# Side-chain variants of a minibinder against a bacterial Rieske domain-containing protein

A site built mostly from loops poses a mixed chemical problem: a binder must cover exposed nonpolar groups while satisfying the charges and backbone polar groups beside them. Here a 93-residue helical minibinder faces such a site on a bacterial Rieske domain-containing protein. All structures and binding outcomes below come from computation, not measurement.

Target sequence: MFKKVLFFISLVLFFACAENNLPANCLRQFPVSLSTDLNNPQLINVQTPGGFANLTGGAKGIFLFNINGSEFVAFDKLCPQNDCNSPMTFEKGTVLKCSCDESEYSVHFGGAPQTDDFECPARQYKVTKSGSSIRISNF

Starting binder: SLHMIKRNFRIVKILFKKGKFKETIKMQVKDLRLIYRQMPGNKYIVKGVNILLKDLKITKKLLKKGLLKKVRKEIRRTIKNQDVLVKYVAANA

A model of the two together, with the target as the first chain:
């Protein structure tokens, strides 16, 4: 137990150093903490793998995606490198697309940019599930 | 092991910078197989590995056709995606 805590502290310090190298023009997320429930009719399409829902919140709305049947990911729909007035759209069943610069971000690979010359990932929120309850937060 | 996964992925990036595309693809496939063995019951890892193996199969066909500009772009994209899986394994191993 003590060795796992020491290892976790070391891993956190390494991660913090790596995050200091983000490209200069990545847009920041706003603090988000929202709760919802999988039994909500708004979430009926997120119950299956590849399903999704659009939720209010964040800078330009929150995209909630069922990645594999049991694991969910959530992204802000704000374009990562440009303050685009239009929220990103879900395309091809696999990417969020920014209409302002045509950049695409993989919902399967942590919002990783799929378009050359883009370095900022789509902004991801933590999703925790307890029974049917879903919490989406970045703190 | 996680050490071997990280070591092989570092080699992938070195080979890519040197423009050794055939060798890059081979090392990516090798490292993807190690990633799969590390977490074979994890549905996220399994799906991610399968997507990347399919992408690399297509990239090999582009390389045989001599379409080097497309090959470079596809390898760069697959490396970005593979980095996500390497980090996931590191956080959950």
């Amino acid at each position: 137990m003590f060795k796992k805590v020491l290892f976790f502290i070391s891993l956190v310090l390494f991660f913090a150093c790596a995050e200091n190298n983000l490209p200069a023009n990545c847009l920041r997320q706003f603090p988000v903490s929202l709760s919802t429930d999988l039994n909500n009719p708004q979430l009926i399409n997120v119950q299956t793998p590849g399903g999704f829902a659009n939720l209010t919140g964040g800078a330009k709305g929150i995209f909630l995606f069922n990645i594999n049947g049991s694991e969910f990911v959530a992204f802000d729909k704000l374009c990562p490198q440009n303050d685009c007035n239009s929220p990103m759209t879900f395309e091809k069943g696999t990417v969020l697309k920014c209409s302002c610069d045509e950049s695409e971000y993989s919902v399967h690979f942590g919002g990783a940019p799929q378009t050359d010359d883009f370095e900022c990932p789509a902004r991801q929120y933590k999703v925790t599930k307890s029974g049917s309850s879903i919490r989406i937060s970045n703190f | 092991s996680l050490h071997m996964i990280k070591r092989n992925f570092r080699i992938v990036k070195i080979l890519f910078k040197k423009g050794k595309f055939k060798e890059t693809i081979k090392m990516q496939v090798k490292d993807l197989r190690l990633i799969y063995r590390q977490m074979p019951g994890n549905k996220y890892i399994v799906k991610g590995v399968n997507i990347l193996l399919k992408d690399l199969k297509i990239t090999k066909k582009l390389l045989k056709k001599g379409l080097l500009k497309k090959v470079r772009k596809e390898i760069r994209r697959t490396i970005k995606n593979q980095d996500v899986l390497v980090k996931y394994v590191a956080a959950n191993a």

Initially, binder helix 3 lies against target I67, N68, H108 and F109, while helix 4 meets target E71, F109 and the loop from Q114 to F118. Each variant mutates the current lead, the best binder so far, and is compared with it.

## K73N

The K73N variant shows poorer predicted binding. In helix 4, K73 rests against target D116, and the variant cannot be placed reliably on the target. Asparagine is shorter and neutral, so it may forfeit a useful attraction to the aspartate. The starting design remains the lead.

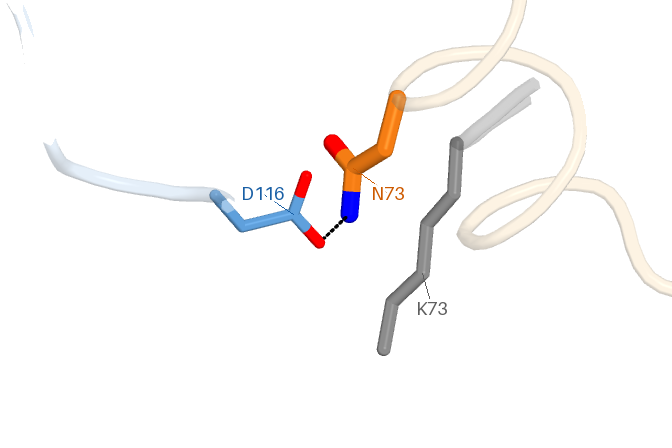
K73N near target D116, with the old side chain gray, the new one orange and the target residue blue. Throughout, dashed lines are the polar contacts of just the one model drawn; a bond that most other predictions lack is treated as absent in the text.

## Y44R and K47M

For Y44R with K47M, the predicted outcome is a large gain of affinity. In helix 3, Y44 lies against target I67 and H108 and hydrogen-bonds to the H108 backbone, whereas R44 only grazes target I67, N68, E71, V73 and Q124. Position 47 shifts from target H108 to I67.

Methionine plausibly suits that nonpolar neighbor, and arginine brings positive charge near a glutamate, but their contributions cannot be separated. Both mutations are carried forward.

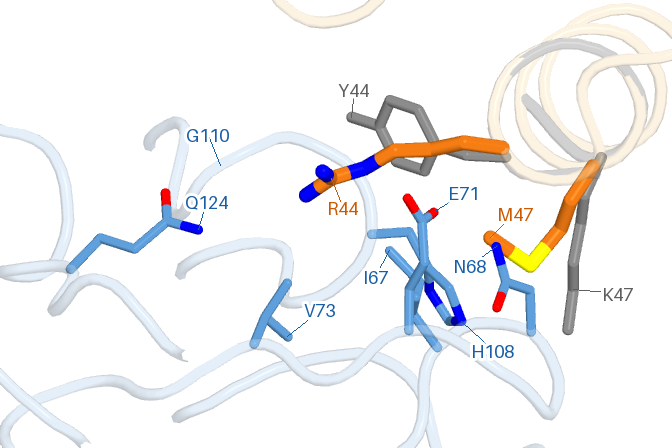
Y44R and K47M among target I67, N68, E71 and H108.

## L52F and L85V

With L52F and L85V, modelled binding worsens sharply. Both leucines contact target F109 in the current lead, from helices 3 and 4 respectively, and the variant has no dependable bound arrangement. Enlarging one side chain while shortening the other may distort the seat for the ring. Neither mutation is kept.

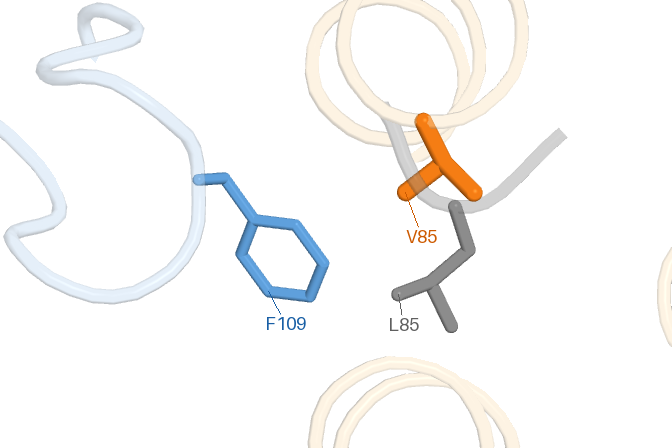
L85V beside target F109.

## V84M and L85A

The computed verdict on V84M with L85A is reduced binding. M84 preserves the valine's contact with target F109 and also reaches G110, while A85 loses the leucine's contact with F109. Crowding at 84 or lost packing at 85 could be responsible, and the current lead stands.

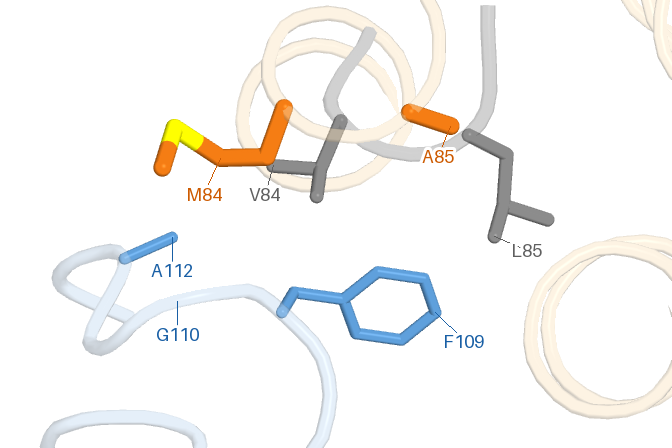
V84M and L85A near target F109, G110 and A112.

## K80R

For K80R, binding is expected to rise. K80, in helix 4, hydrogen-bonds to the backbone of target F118. R80 keeps that bond, adds one to the target T115 backbone and lies against P113. Its flat guanidinium group can donate hydrogen bonds in several directions, which probably suits this loop's carbonyls. K80R joins the lead.

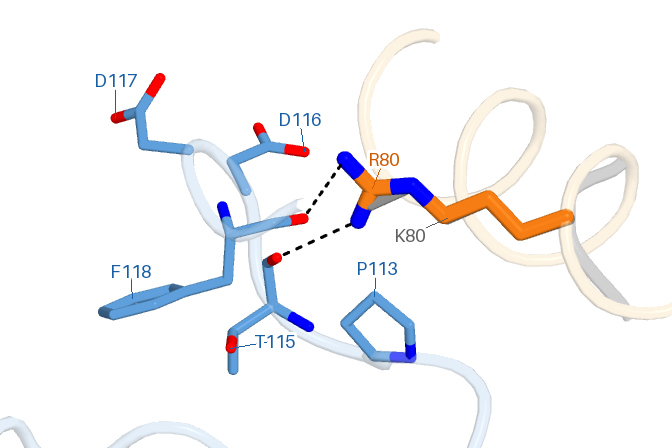
K80R beside target P113, T115 and F118.

## R77L and L85R

R77L with L85R brings a large decrease in predicted binding. In the current lead, R77 packs against and hydrogen-bonds to target Q114, and L85 touches target F109. No trustworthy placement emerges for the variant. Leucine's side chain cannot hydrogen-bond, and arginine puts charge in a nonpolar position, so either change could hurt. Both are dropped.

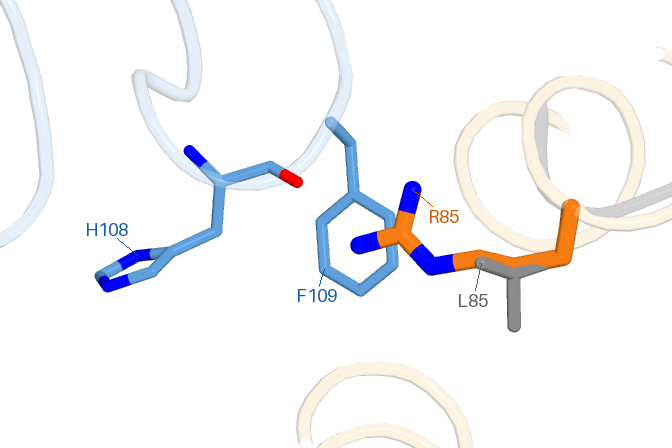
L85R near target H108 and F109, with the variant laid onto the earlier design's pose.

## R44I and I51F

The variant with R44I and I51F shows much poorer predicted binding. I44 settles against target E71, replacing the arginine's glancing contacts, while F51 contacts target H108 and F109 as I51 does. Elsewhere, binder M47 trades target N68 for H108, and binder R80 loses its bond to the target T115 backbone.

A nonpolar group beside glutamate, or a bulky ring that shifts the helices, may explain the loss. The current lead is retained.

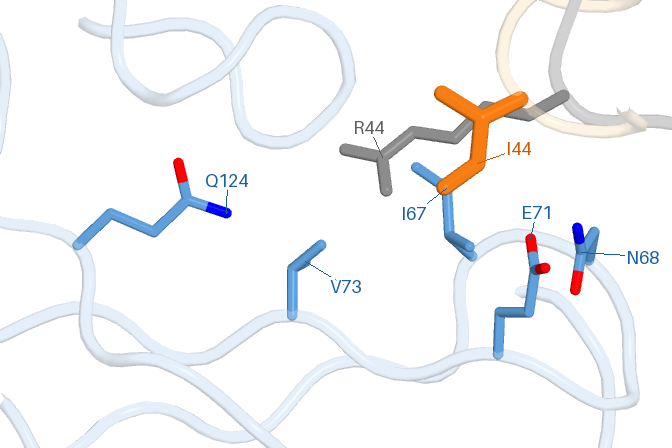
R44I among target I67, N68, E71, V73 and Q124.

## K43L and Y88N

For K43L with Y88N, the prediction is essentially no change in affinity. K43 brushes target N68 and S70, and L43 brushes only N68. N88 gives up the tyrosine's faint contact with target E71. Meanwhile, binder R44 gains packing against target E71, and binder L85 leaves target F109. The replaced side chains seem to contribute little, and the variant is not adopted.

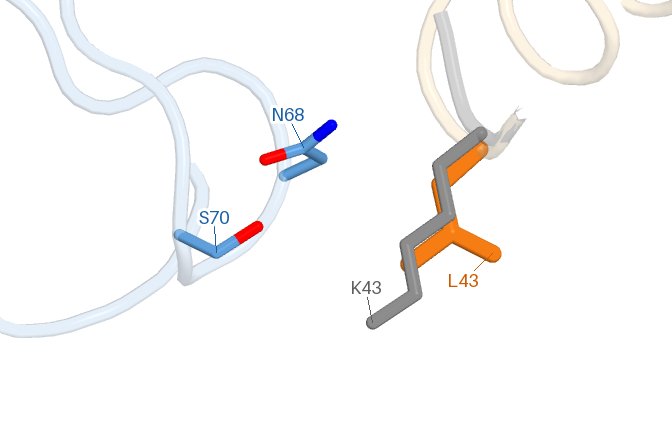
K43L near target N68 and S70.

## N81W and V84L

With N81W and V84L, computed binding worsens greatly. N81 both contacts target F109 and hydrogen-bonds to target Q114, while V84 also rests on F109. The variant's position on the target is uncertain, but larger side chains may overfill the space around the ring and disrupt the hydrogen bond. Neither is kept.

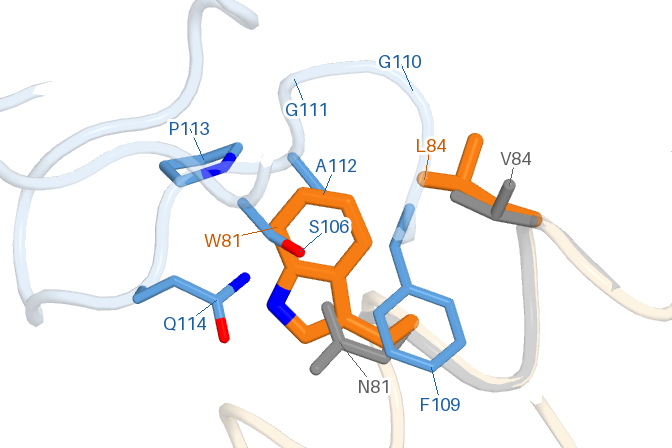
N81W and V84L near target F109 and Q114, with the variant laid onto the earlier design's pose.

## V86I and Y88M

The modelled verdict on V86I with Y88M is improved binding. Neither residue at position 86 makes a lasting target contact. M88 lightly touches target H108 and F109, whereas Y88 grazes target E71. Binder R44 gains packing against target E71, while binder M47 and L85 lose target I67 and F109 respectively.

Flexible methionine may suit the edge of the aromatic patch, though these contacts do not clearly explain the gain. Both mutations enter the lead.

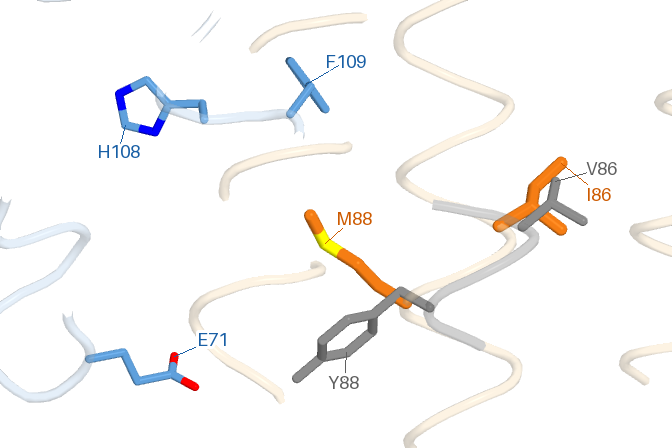
Y88M and V86I with target E71, H108 and F109.

## K43S

For K43S, binding is expected to hold about level. K43 now hydrogen-bonds to the backbone of target N68. S43 also bonds to N68, and binder M47 regains target I67. A small polar side chain apparently serves about as well here, but the lead keeps K43.

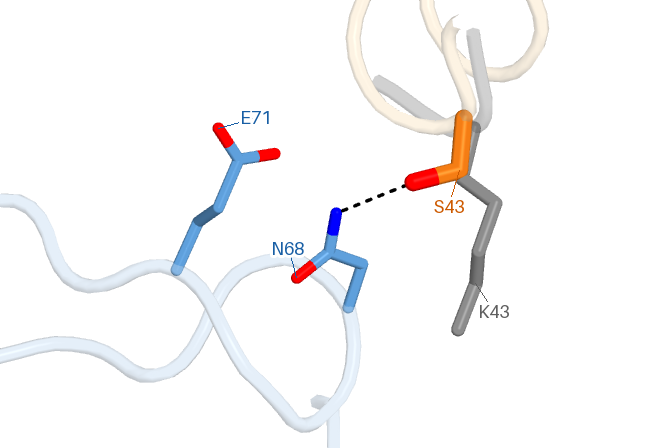
K43S near target N68 and E71.

## R44K and I51H

R44K with I51H produces a steep decrease in predicted binding. R44 lies against target E71, whereas K44 lies against target I67 and bonds to E71 through its own backbone. H51 retains the isoleucine's contacts with target H108 and F109. Histidine may be too polar for this patch, or lysine may supply arginine's charge without its fit. The lead is unchanged.

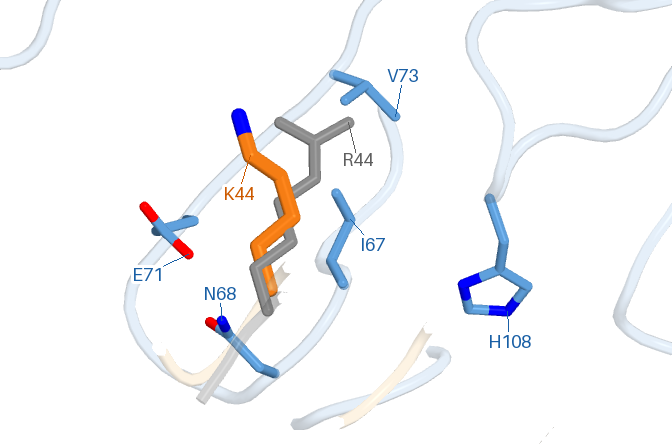
R44K among target I67, N68, E71, V73 and H108.

## R77Q and R80T

The variant with R77Q and R80T shows poorer modelled binding. Q77 still rests against target Q114 and bonds to its backbone. T80 only skims target A112 and P113, whereas R80 in the current lead packs against P113 and bonds to the target backbone at P113 and T115. Binder M47 regains target I67. The missing backbone bonds are a likely cause, though neither mutation is tested alone. Both arginines stay.

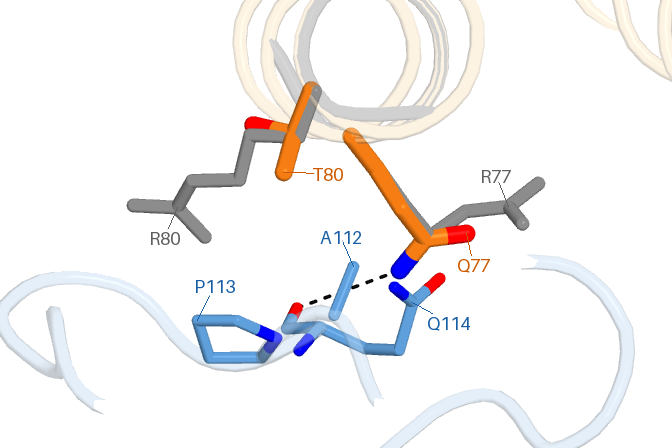
R80T and R77Q near target A112, P113 and Q114, with the old binder laid onto the new pose.

## M88V

For M88V, the predicted outcome is a loss of affinity. Methionine's light contacts with target H108 and F109 disappear, and valine makes no persistent replacement. Shorter reach may matter, as may the lower helix propensity of a β-branched residue. M88 is retained.

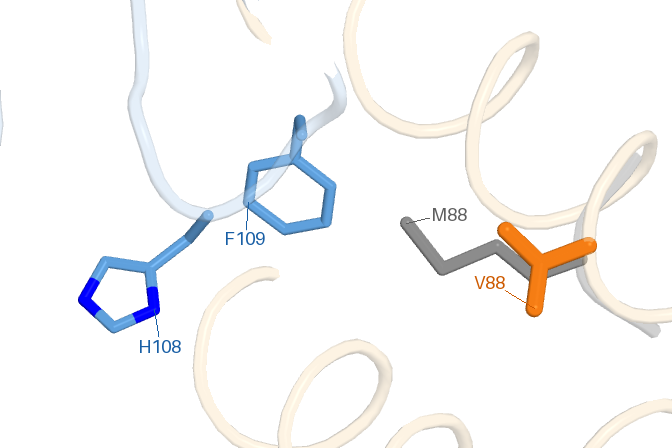
M88V near target H108 and F109.

## R44L and V84F

With R44L and V84F, predicted binding worsens markedly. L44 keeps the contact with target E71 and adds I67, while F84 keeps target F109 and adds G110. Binder M47 and L85 regain target I67 and F109 respectively, and binder R80 exchanges its bond to the target T115 backbone for a salt bridge with target D116.

Added contacts need not mean a better fit: the larger ring may displace helix 4, and leucine cannot complement glutamate's charge. Both mutations are set aside.

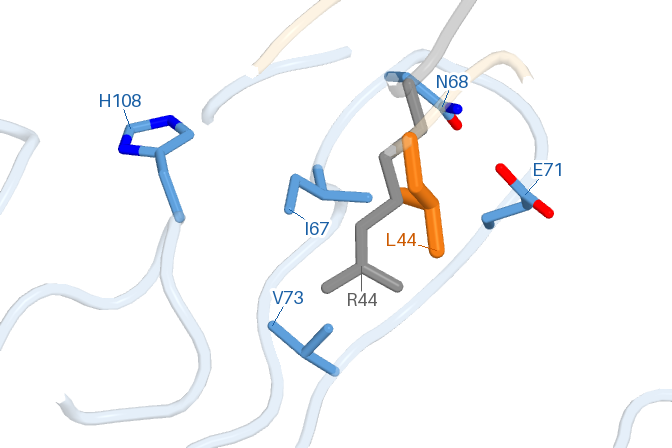
R44L among target I67, N68, E71, V73 and H108.

## R77Y and N81F

The computed verdict on R77Y with N81F is greatly reduced binding. R77 and N81 both hydrogen-bond to target Q114, and N81 also touches target F109. The variant yields no reliable complex, possibly because bulky aromatic rings cannot reproduce that polar arrangement. The current lead stands.

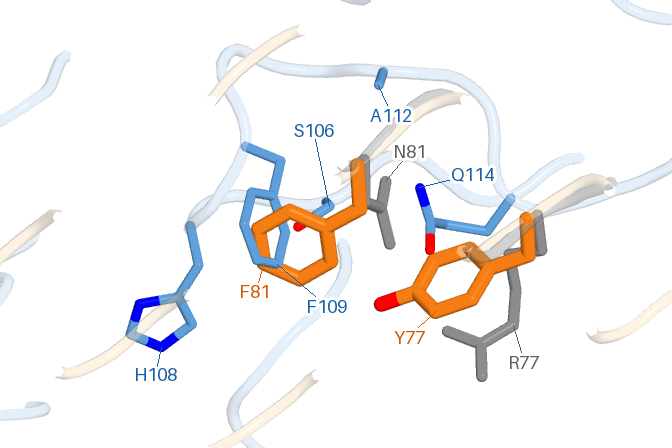
N81F and R77Y near target F109 and Q114, with the variant laid onto the earlier design's pose.

## The resulting design and the target's preferences

The best design overall carries Y44R, K47M, K80R, V86I and Y88M. It is predicted to bind far better than the start, and its interface is modelled with confidence.

Final binder: SLHMIKRNFRIVKILFKKGKFKETIKMQVKDLRLIYRQMPGNKRIVMGVNILLKDLKITKKLLKKGLLKKVRKEIRRTIRNQDVLIKMVAANA

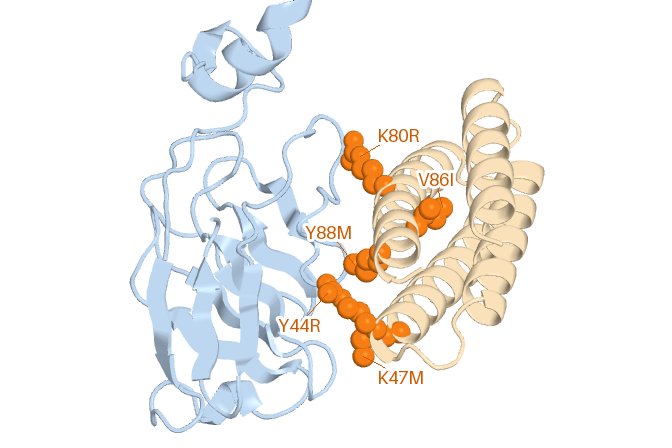
The final complex, with the target pale blue, the binder pale orange and side chains that differ from the start as orange spheres.

The predictions favor modestly sized aliphatic side chains around target F109, supplied by binder I51, L52 and V84, with binder M47 and I51 covering target H108. Polar groups border this patch. Binder R77 and N81 hydrogen-bond to target Q114, binder R76 forms a salt bridge with target D116, and binder R44 lies against target E71.

Single mutations give the clearest guidance. The predictions prefer arginine to lysine at binder position 80, where it engages the loop backbone, methionine to valine at 88, and lysine to asparagine at 73. Position 43 accepts lysine or serine.

Paired mutations support more tentative advice. The predictions favor keeping binder R44 and L85, and avoiding aromatic rings at 51, 52, 77 and 81 or side chains larger than valine at 84.